# Substitutions in a minibinder against a Nocardia DinB family protein

The target is a DinB family protein from Nocardia.

Target sequence: MTDLDVSGGSSAAGWRELGDAELVDVADKLRSLVWSWRMDNLMRLLVVFGWQDPIFKSPDWVRFDSGLGPGTCDVMGRDGEAERIEVAVTTLAADDAAGRAGVHDAFARMTTALTATLGEPSARIADVIPEIRWSGEETTLLLTDLLLMVRLRLVTNTWLAEYDEANGVQGQSTI

Starting binder sequence: MKRKFISNKELLPIKKKVYKLLYVASQDPKFSDKMEKIMDLFHKVQDSDGEEAEKAKKELKELVS

Modelled complex:
């Protein structure tokens, strides 16, 4: 019997997830964010979140290191308008049954932590992409189980309405 | 609605493979061209429709397989 999953402190391969305090801090910063929602004005985000310069930049997709490694934050848009800020709150899980169970378990714990701080969610999507939503006036905060990671996402309500219409009111269950 | 999205049922298996590759490619600057290609194709799959989206989907599946 080997005990390899507790060794390798210098390895970048191990599973990590944000603790409750860090998770809540990111969520609070996302929910309180006031900025232009323009893809050419991302400096505000660097200041608010303490992120480094982007590791990849295109007109409608910019990637940052949010603290869990390169490419753990994505800002995505269309025609110069930002629509989504997505922050990985876990690293990438192994693509096997144990890894997927770990992501699901992390999602459940993070839902509990965020509910305690943010209040009751406005929606719970129980489908192939499990998701918890806290609606705001112009944006919605999402916690999303993306099979191999959990992401905390801030999206514009315009984008979300288009997304929901395309994927149906029942979520994604029948299609 | 103005924009057509690929359904989540069809997108999800592609998204899983894309995020695995993007995670790996983000760790080393020598993969930045591959990362850019994957991101461009994935954006087109998500935000286009018709022939452009189908071509991007086919090419993306080849890259991530």
């Amino acid at each position: 019997m080997t005990d390899l999953d507790v060794s390798g402190g210098s390895s970048a391969a191990g599973w990590r997830e944000l603790g409750d305090a860090e998770l809540v801090d990111v969520a609070d910063k996302l929910r309180s964010l006031v900025w232009s929602w323009r893809m050419d004005n991302l400096m505000r985000l660097l200041v608010v979140f303490g992120w480094q310069d982007p590791i990849f930049k295109s007109p409608d997709w910019v990637r940052f290191d949010s603290g869990l490694g390169p490419g753990t934050c994505d800002v995505m848009g269309r025609d110069g308008e930002a629509e989504r800020i997505e922050v990985a709150v876990t690293t990438l899980a192994a693509d096997d049954a144990a890894g997927r169970a770990g992501v699901h378990d992390a999602f459940a714990r993070m839902t509990t932590a965020l509910t305690a701080t943010l209040g009751e969610p406005s929606a719970r999507i129980a489908d192939v992409i499990p998701e918890i939503r806290w609606s705001g006036e112009e944006t919605t905060l999402l916690l999303t189980d993306l099979l191999l990671m959990v992401r905390l996402r801030l999206v514009t309500n315009t984008w979300l309405a288009e997304y929901d219409e395309a994927n149906g009111v029942q979520g994604q269950s029948t299609i | 609605m103005k924009r057509k999205f690929i359904s989540n049922k069809e997108l999800l298996p592609i998204k899983k493979k894309v995020y695995k590759l993007l995670y790996v490619a983000s760790q080393d600057p020598k993969f930045s061209d591959k990362m850019e290609k994957i991101m461009d194709l994935f954006h087109k799959v998500q935000d286009s429709d018709g022939e452009e989206a189908e071509k991007a989907k086919k090419e993306l599946k080849e890259l991530v397989s």

Every structure and every effect on binding described here is predicted by computation rather than measured.

## Design 1: Asn8Tyr/Lys16Arg/Met35Arg

In the starting binder, Asn8 touches target Ile129 and hydrogen-bonds to Tyr163 and Asn167. Lys16 forms a salt bridge with target Asp95, and Met35 rests on target Phe56. Predicted binding is greatly reduced, and the starting sequence remains the running best. The variant cannot be placed reliably on the target, so contacts offer no explanation.

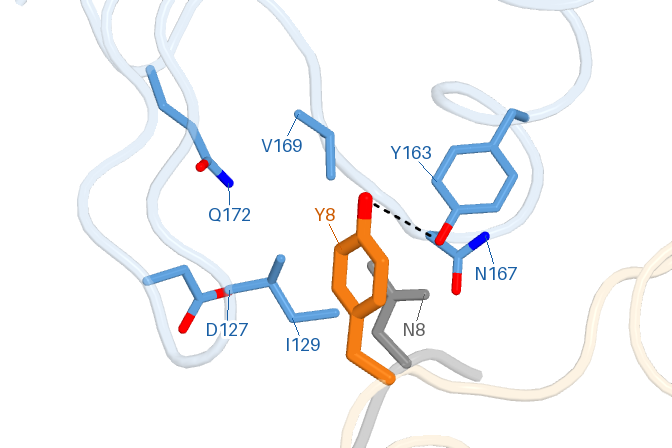
Asn8Tyr near target Ile129, Tyr163 and Asn167, with the old side chain gray, the new one orange and target residues blue. Dashes in these pictures mark polar contacts in a single prediction; the description keeps to bonds found in a majority of the models.

## Design 2: Gln27Thr

Gln27, in the binder's first helix, only grazes target Pro70. The modelled interface improves, and Thr27 enters the running best. Threonine sits against Pro70, suggesting that a short, branched side chain fits this loop better. Distant gains may also contribute, including a salt bridge from binder Lys2 to target Glu165.

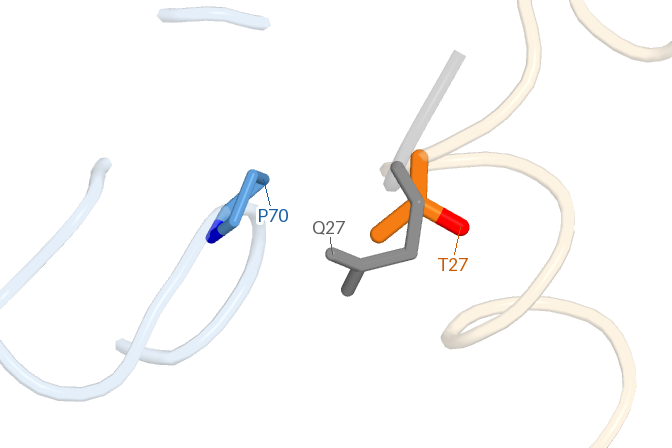
Gln27Thr beside target Pro70.

## Design 3: Lys9Met/Lys20Val

Lys9 touches target Val128, while Lys20 pairs with target Asp95 and lies against Leu148. This design underperforms the running best by a wide margin in silico. No dependable bound structure emerges, although losing the charge that pairs with Asp95 is a plausible cause.

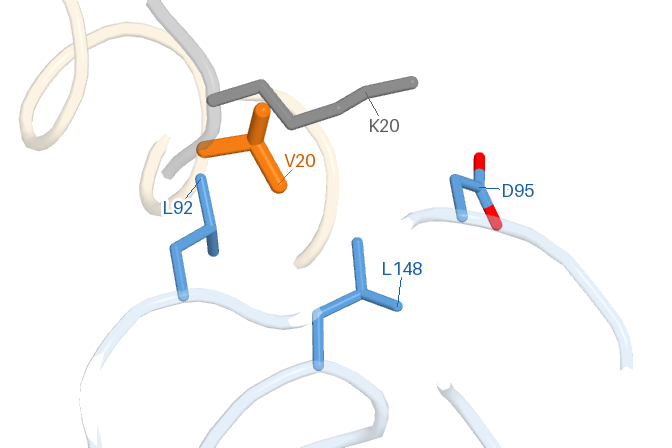
Lys20Val near target Leu92, Asp95 and Leu148.

## Design 4: Lys20Glu

This substitution reverses the charge of Lys20, the partner of target Asp95. It is predicted to weaken binding sharply. Glu20 still touches target Leu148, but places a negative charge beside Asp95. With only one residue changed, the likely explanation is that attraction has become repulsion.

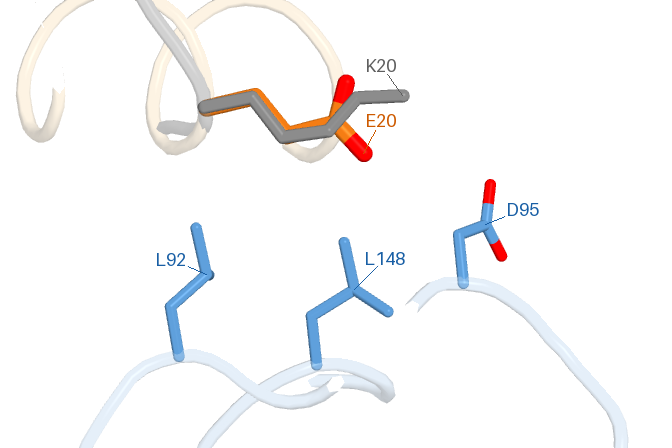
Lys20Glu near target Leu92, Asp95 and Leu148.

## Design 5: Met1Lys/Lys2Pro

At the binder's N-terminus, Met1 brushes target Glu162, while Lys2 contacts it and forms a salt bridge with target Glu165. Predicted binding is improved, and both substitutions join the running best. Lys1 and Pro2 hardly reach the target, so contacts do not explain the gain. The Glu165 salt bridge appears dispensable.

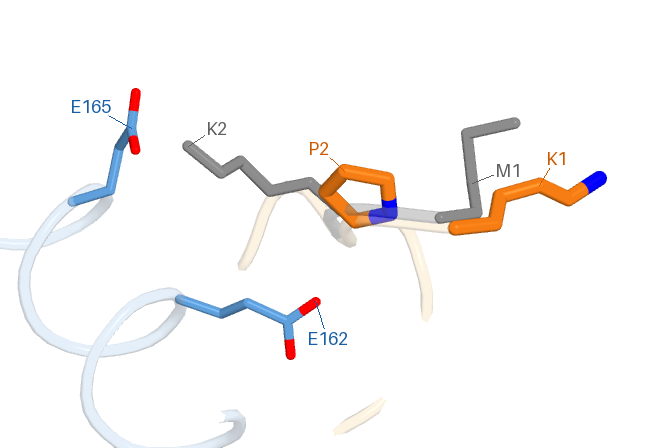
Met1Lys/Lys2Pro near target Glu162 and Glu165.

## Design 6: Leu12Phe/Ser26Asn/Phe42Tyr

Leu12 occupies a hydrophobic patch of target Val128, Ile129 and Leu147. Ser26 touches target Pro70, and Phe42 meets target Trp61. The modelled interaction gets much weaker.

Phe12 and Tyr42 keep the same partners, and Asn26 adds hydrogen bonds to target Arg63 and the Pro70 backbone. Binder Asp47 loses its hydrogen bond to target Trp159, but the contacts do not clearly account for so large a decline.

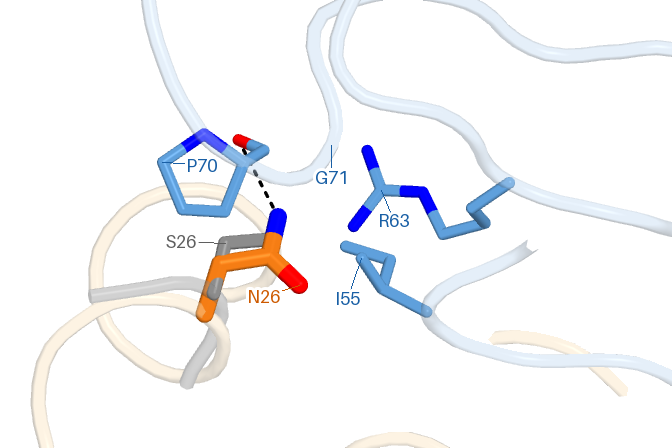
Ser26Asn among target Ile55, Arg63 and Pro70.

## Design 7: Arg3Ala/Leu12Ile/Ser26Arg

Arg3 forms salt bridges with target Glu83 and Glu162, Leu12 fills the hydrophobic patch, and Ser26 meets target Pro70. The modelled interface deteriorates severely. The binder shifts, Ala3 makes no lasting contact, and Ile12 no longer reaches target Leu147. These losses probably outweigh the hydrogen bond from Arg26 to the Pro70 backbone.

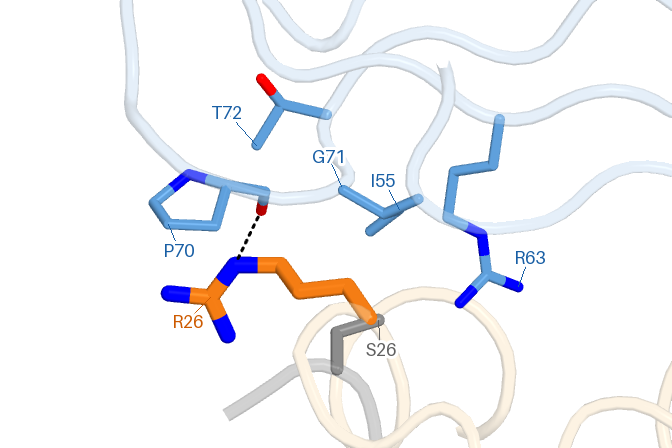
Ser26Arg near target Arg63, Pro70 and Gly71.

## Design 8: Leu22Trp/Ser26Tyr

Leu22 lies against target Trp61 and Arg63, one helical turn from the contact between Ser26 and target Pro70. Predicted binding is reduced. Trp22 keeps Arg63 but trades Trp61 for target Gly71 and Asp74, while Tyr26 moves to target Ile55. Binder His43 also loses its hydrogen bond to target Gly77. The larger rings may be hard to accommodate together.

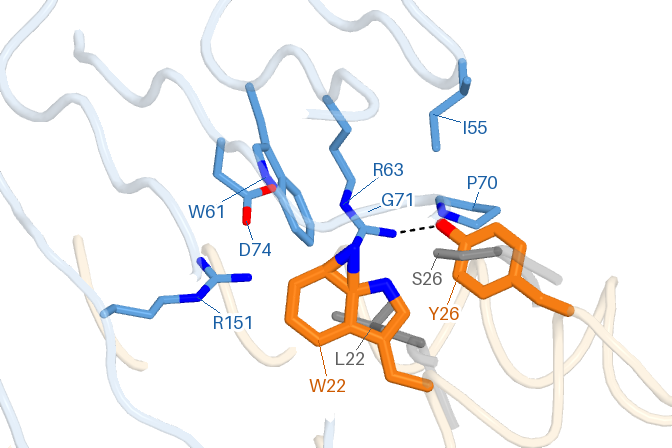
Leu22Trp/Ser26Tyr among target Ile55, Trp61, Arg63 and Pro70.

## Design 9: Leu12Ile/Glu36Trp/Phe42Ile

Leu12 sits in the hydrophobic patch, while Glu36 and Phe42, in the binder's second helix, touch target Phe56 and Trp61 respectively. The combination is predicted to weaken binding greatly. Its position on the target is too uncertain to trace the loss to any contact.

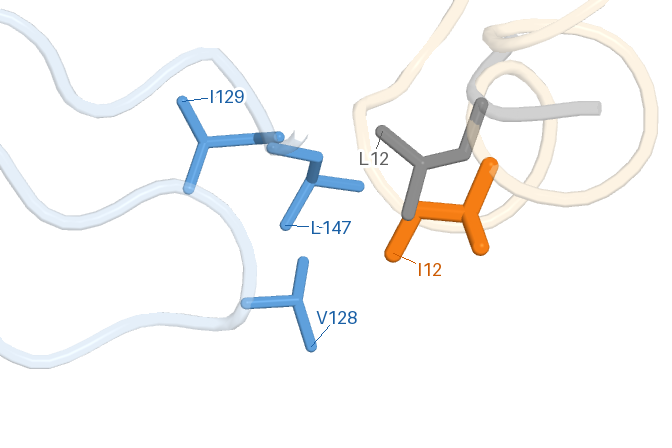
Leu12Ile beside target Val128, Ile129 and Leu147.

## Design 10: Ser7Asn/Leu22Trp/Glu36Gln

Ser7 skims target Ala166 and Asn167, Leu22 contacts target Trp61 and Arg63, and Glu36 rests on target Phe56. In silico, this design substantially underperforms the running best. Trp22 keeps the leucine's partners, but the binder shifts, separating Met39 from target Arg63 and Phe42 from target Trp61. Asn7 and Gln36 make only faint contact. The bulky tryptophan may displace the second helix, though its effect is not isolated.

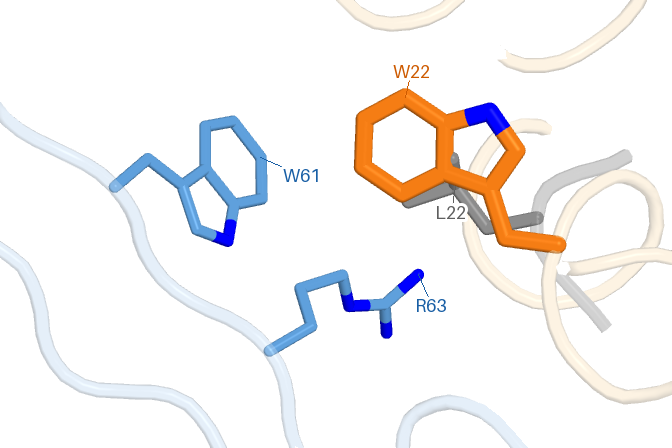
Leu22Trp beside target Trp61 and Arg63.

## Design 11: Arg3Ser/Lys16Ile

Arg3 pairs with target Glu83 and Glu162, and Lys16 with target Asp95. The modelled interaction becomes far weaker. Ser3 now touches target Ala166 and Ile16 touches target Leu148, but these neutral contacts probably cannot replace salt bridges to acidic sites.

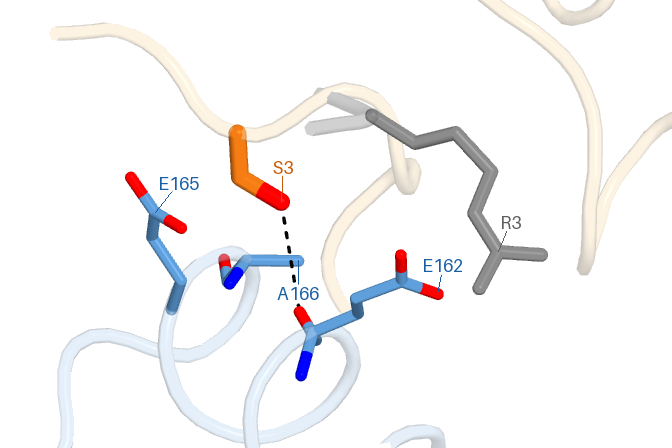
Arg3Ser near target Glu162, Glu165 and Ala166, with the old binder superimposed on the new pose.

## Design 12: Tyr19Met

Tyr19 lies against target Met149. Predicted binding is essentially unchanged, and the running best keeps tyrosine. Met19 contacts target Met149 and Leu146, while binder Lys16 loses touch with target Leu147. Hydrophobic contact seems sufficient here, with or without a ring.

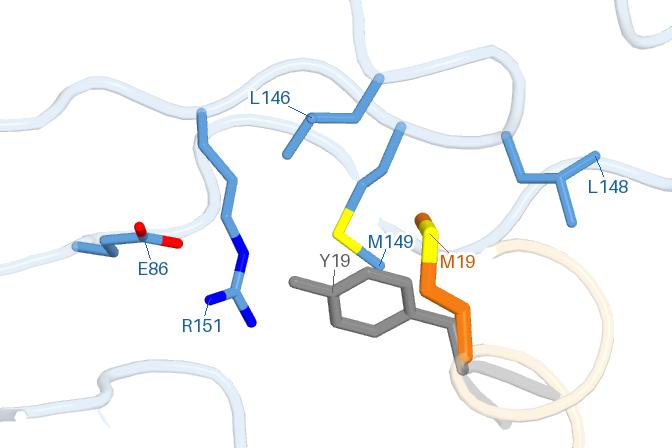
Tyr19Met near target Leu146, Met149 and Arg151.

## Design 13: Ile6Gly/Lys20His/Asp47Thr

Ile6 grazes target Ala166, and Lys20 pairs with target Asp95. Asp47 forms a salt bridge with target Arg84 and a hydrogen bond to Trp159. The modelled interface deteriorates markedly. His20 touches target Leu92 and Leu148 without pairing with Asp95, and Thr47 has no stable partner. The lost salt bridges are likely causes, and Gly6 may also loosen the binder's loop.

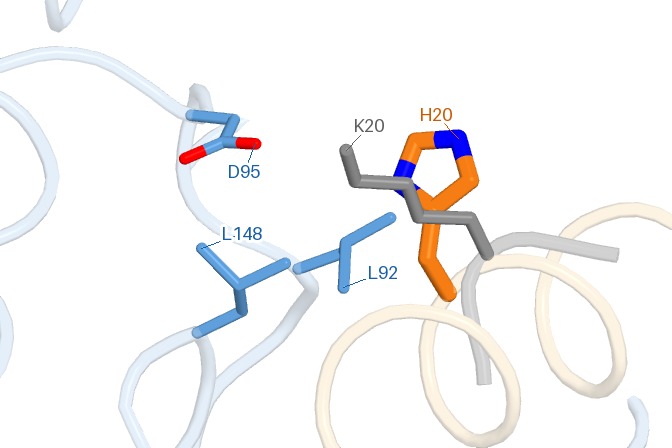
Lys20His near target Leu92, Asp95 and Leu148.

## Design 14: Lys20His/Asp47Tyr

Lys20 and Asp47, the partners of target Asp95 and Arg84, are again replaced. Predicted binding is reduced relative to the running best. His20 touches only target Leu92, whereas Tyr47 spreads over target Met76, Gly77, Arg78, Arg84 and Trp159, hydrogen-bonding to both arginines. This broad contact apparently fails to make up for the missing charge pairs.

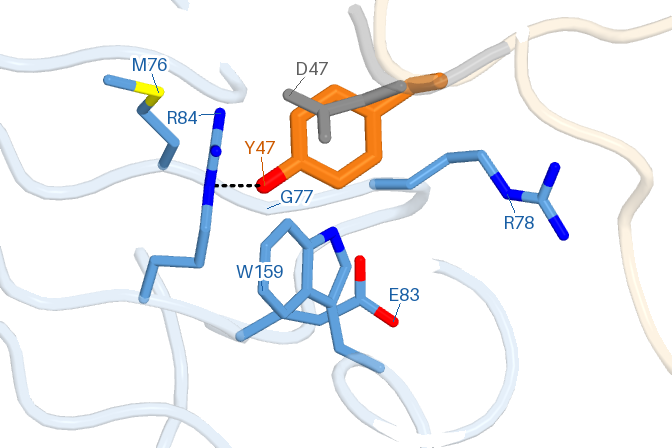
Asp47Tyr among target Met76, Arg78, Arg84 and Trp159.

## Design 15: Asn8Asp/Met39Glu/Asp47Leu

Asn8 nestles against target Ile129, Tyr163 and Asn167. Met39 covers target Phe56, Trp61 and Arg63, and Asp47 pairs with target Arg84. The modelled interaction gets weaker.

Asp8 keeps the hydrogen bonds but loses the packing, Glu39 exchanges the aromatic contacts for a salt bridge with Arg63, and Leu47 touches only target Met76. The binder shifts, breaking the pair between Lys16 and target Asp95. The new salt bridge seems poor compensation.

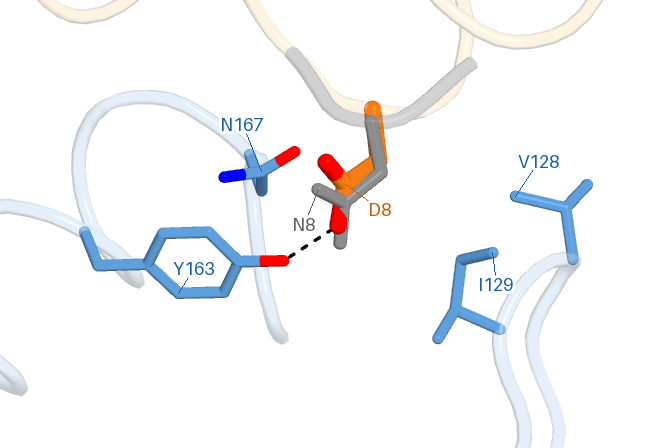
Asn8Asp near target Ile129, Tyr163 and Asn167.

## Design 16: Tyr23Glu/His43Lys/Gln46Leu

Tyr23 rests on target Leu92. His43 touches target Asp60 and Trp61 and hydrogen-bonds to the Gly77 backbone, while Gln46 skims target Met76 and Arg84. Predicted binding is sharply reduced. The new residues retain most of these contacts, leaving the cause unclear. Distant losses around binder Arg3 and Asn8 may matter, as may placing a charge against hydrophobic Leu92.

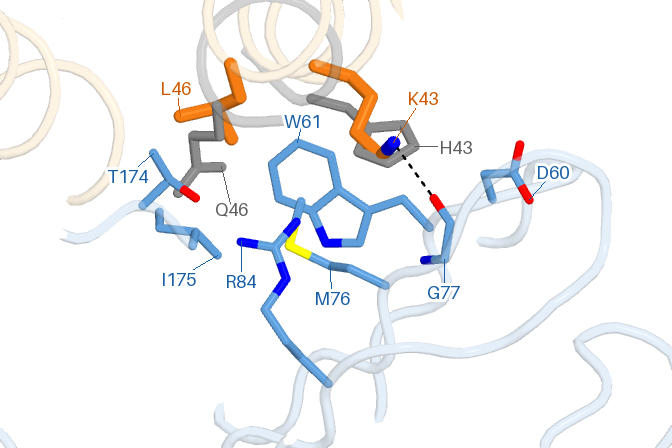
His43Lys/Gln46Leu near target Asp60, Trp61, Met76 and Gly77.

## Design 17: Thr27Asn

In the current running best, Thr27 no longer makes a persistent target contact. With asparagine, predicted binding is about the same, so threonine stays. Asn27 only brushes target Pro70, which suggests that either small polar residue suits this peripheral site.

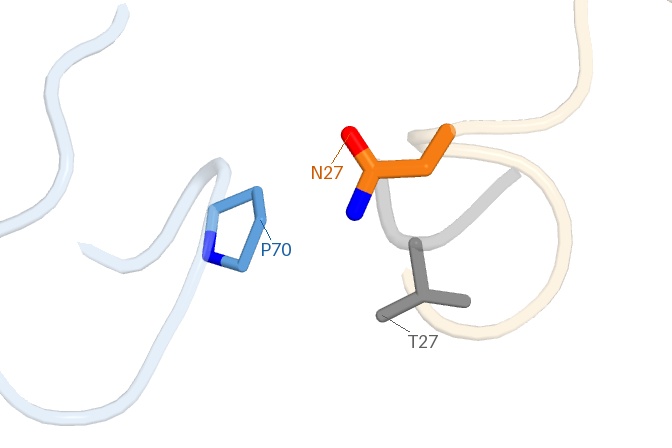
Thr27Asn beside target Pro70.

## Design 18: Lys9Arg/Leu12Arg/Leu22Lys

Lys9 lightly touches target Val128, Leu12 fills the adjoining hydrophobic patch, and Leu22 meets target Trp61 and Arg63. These substitutions are predicted to weaken binding severely. The binder shifts, Arg9 finds no lasting partner, and Arg12 retains only Val128. Lys22 lies near the positive charge of target Arg151. Lost hydrophobic packing and repulsion are both plausible causes.

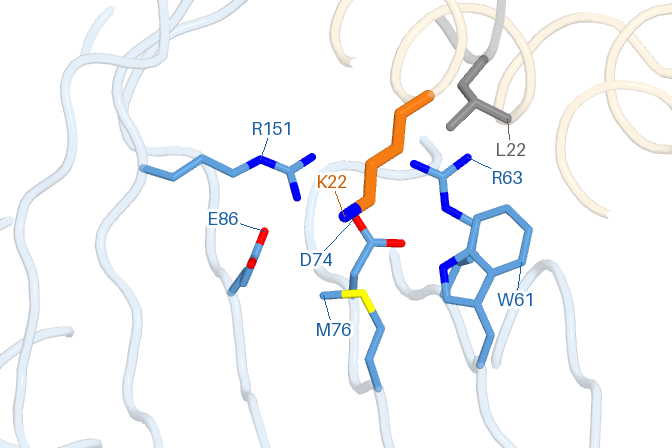
Leu22Lys near target Trp61, Arg63 and Arg151.

## Design 19: Phe5Leu/Met35Tyr/Glu36Asp

Phe5 lies along target Trp159, Glu162 and Tyr163. Met35 has no stable contact in the running best, and Glu36 touches target Phe56. This design outperforms the running best in silico and replaces it.

Leu5 retains only Glu162, and Asp36 still touches Phe56. Tyr35 settles against target Phe56 and Arg63 and hydrogen-bonds to the arginine, while binder Asn8 gains a hydrogen bond to target Asp127. Tyrosine's ring and hydroxyl plausibly suit this aromatic and charged surface, but no substitution can be credited alone.

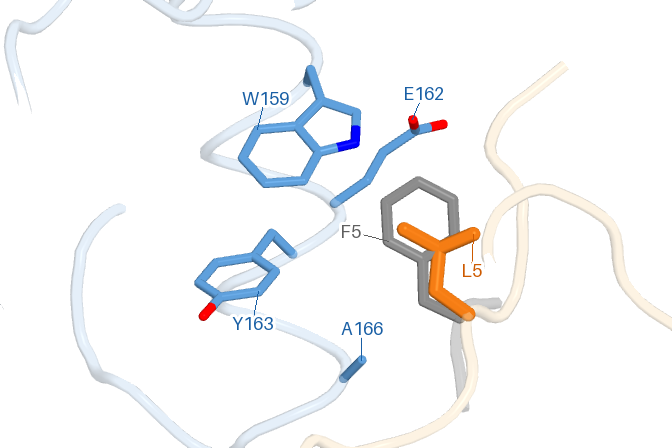
Phe5Leu near target Trp159, Glu162 and Tyr163.

## The final design: Met1Lys/Lys2Pro/Phe5Leu/Gln27Thr/Met35Tyr/Glu36Asp

Design 19, which carries forward the substitutions of designs 2 and 5, is the best overall. Its predicted binding is greatly improved over the start, and its interface is modelled with confidence.

Final binder sequence: KPRKLISNKELLPIKKKVYKLLYVASTDPKFSDKYDKIMDLFHKVQDSDGEEAEKAKKELKELVS

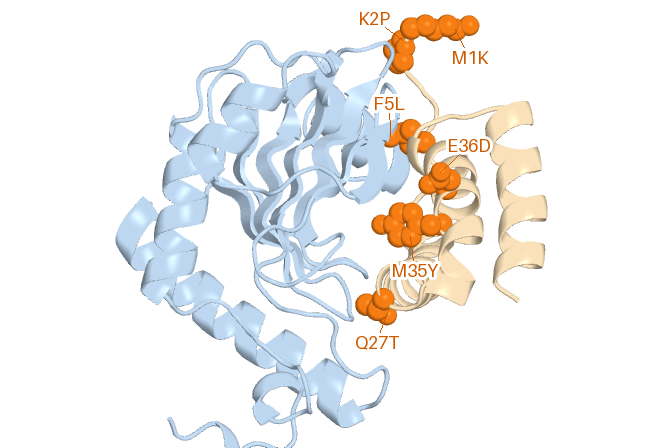
The final complex, with the target pale blue, the binder pale orange and side chains that differ from the start as orange spheres.

## What this target wants from a binder

The predictions favor complementary charges. The clearest case is binder Lys20 opposite target Asp95, where charge reversal alone is very costly. Combined substitutions also support keeping Lys16 near target Asp95, Arg3 near target Glu83 and Glu162, and Asp47 near target Arg84.

They also favor well-fitted, uncharged side chains at the packing sites: Leu12 on target Val128, Ile129 and Leu147, Tyr23 on target Leu92, and Tyr35, Met39, Phe42 and His43 across the target's Phe56, Trp61 and Arg63 surface. Binder Asn8 supplies both packing and hydrogen bonds. These preferences come from grouped changes and are less certain individually. Single substitutions indicate that position 19 accepts tyrosine or methionine, and position 27 threonine or asparagine.

The predictions argue against removing the salt bridges at binder positions 3, 16, 20 and 47, placing charges at 12, 22 or 39, or enlarging 22 and 26. Extra contacts do not ensure stronger predicted binding, especially when established ones are lost in exchange.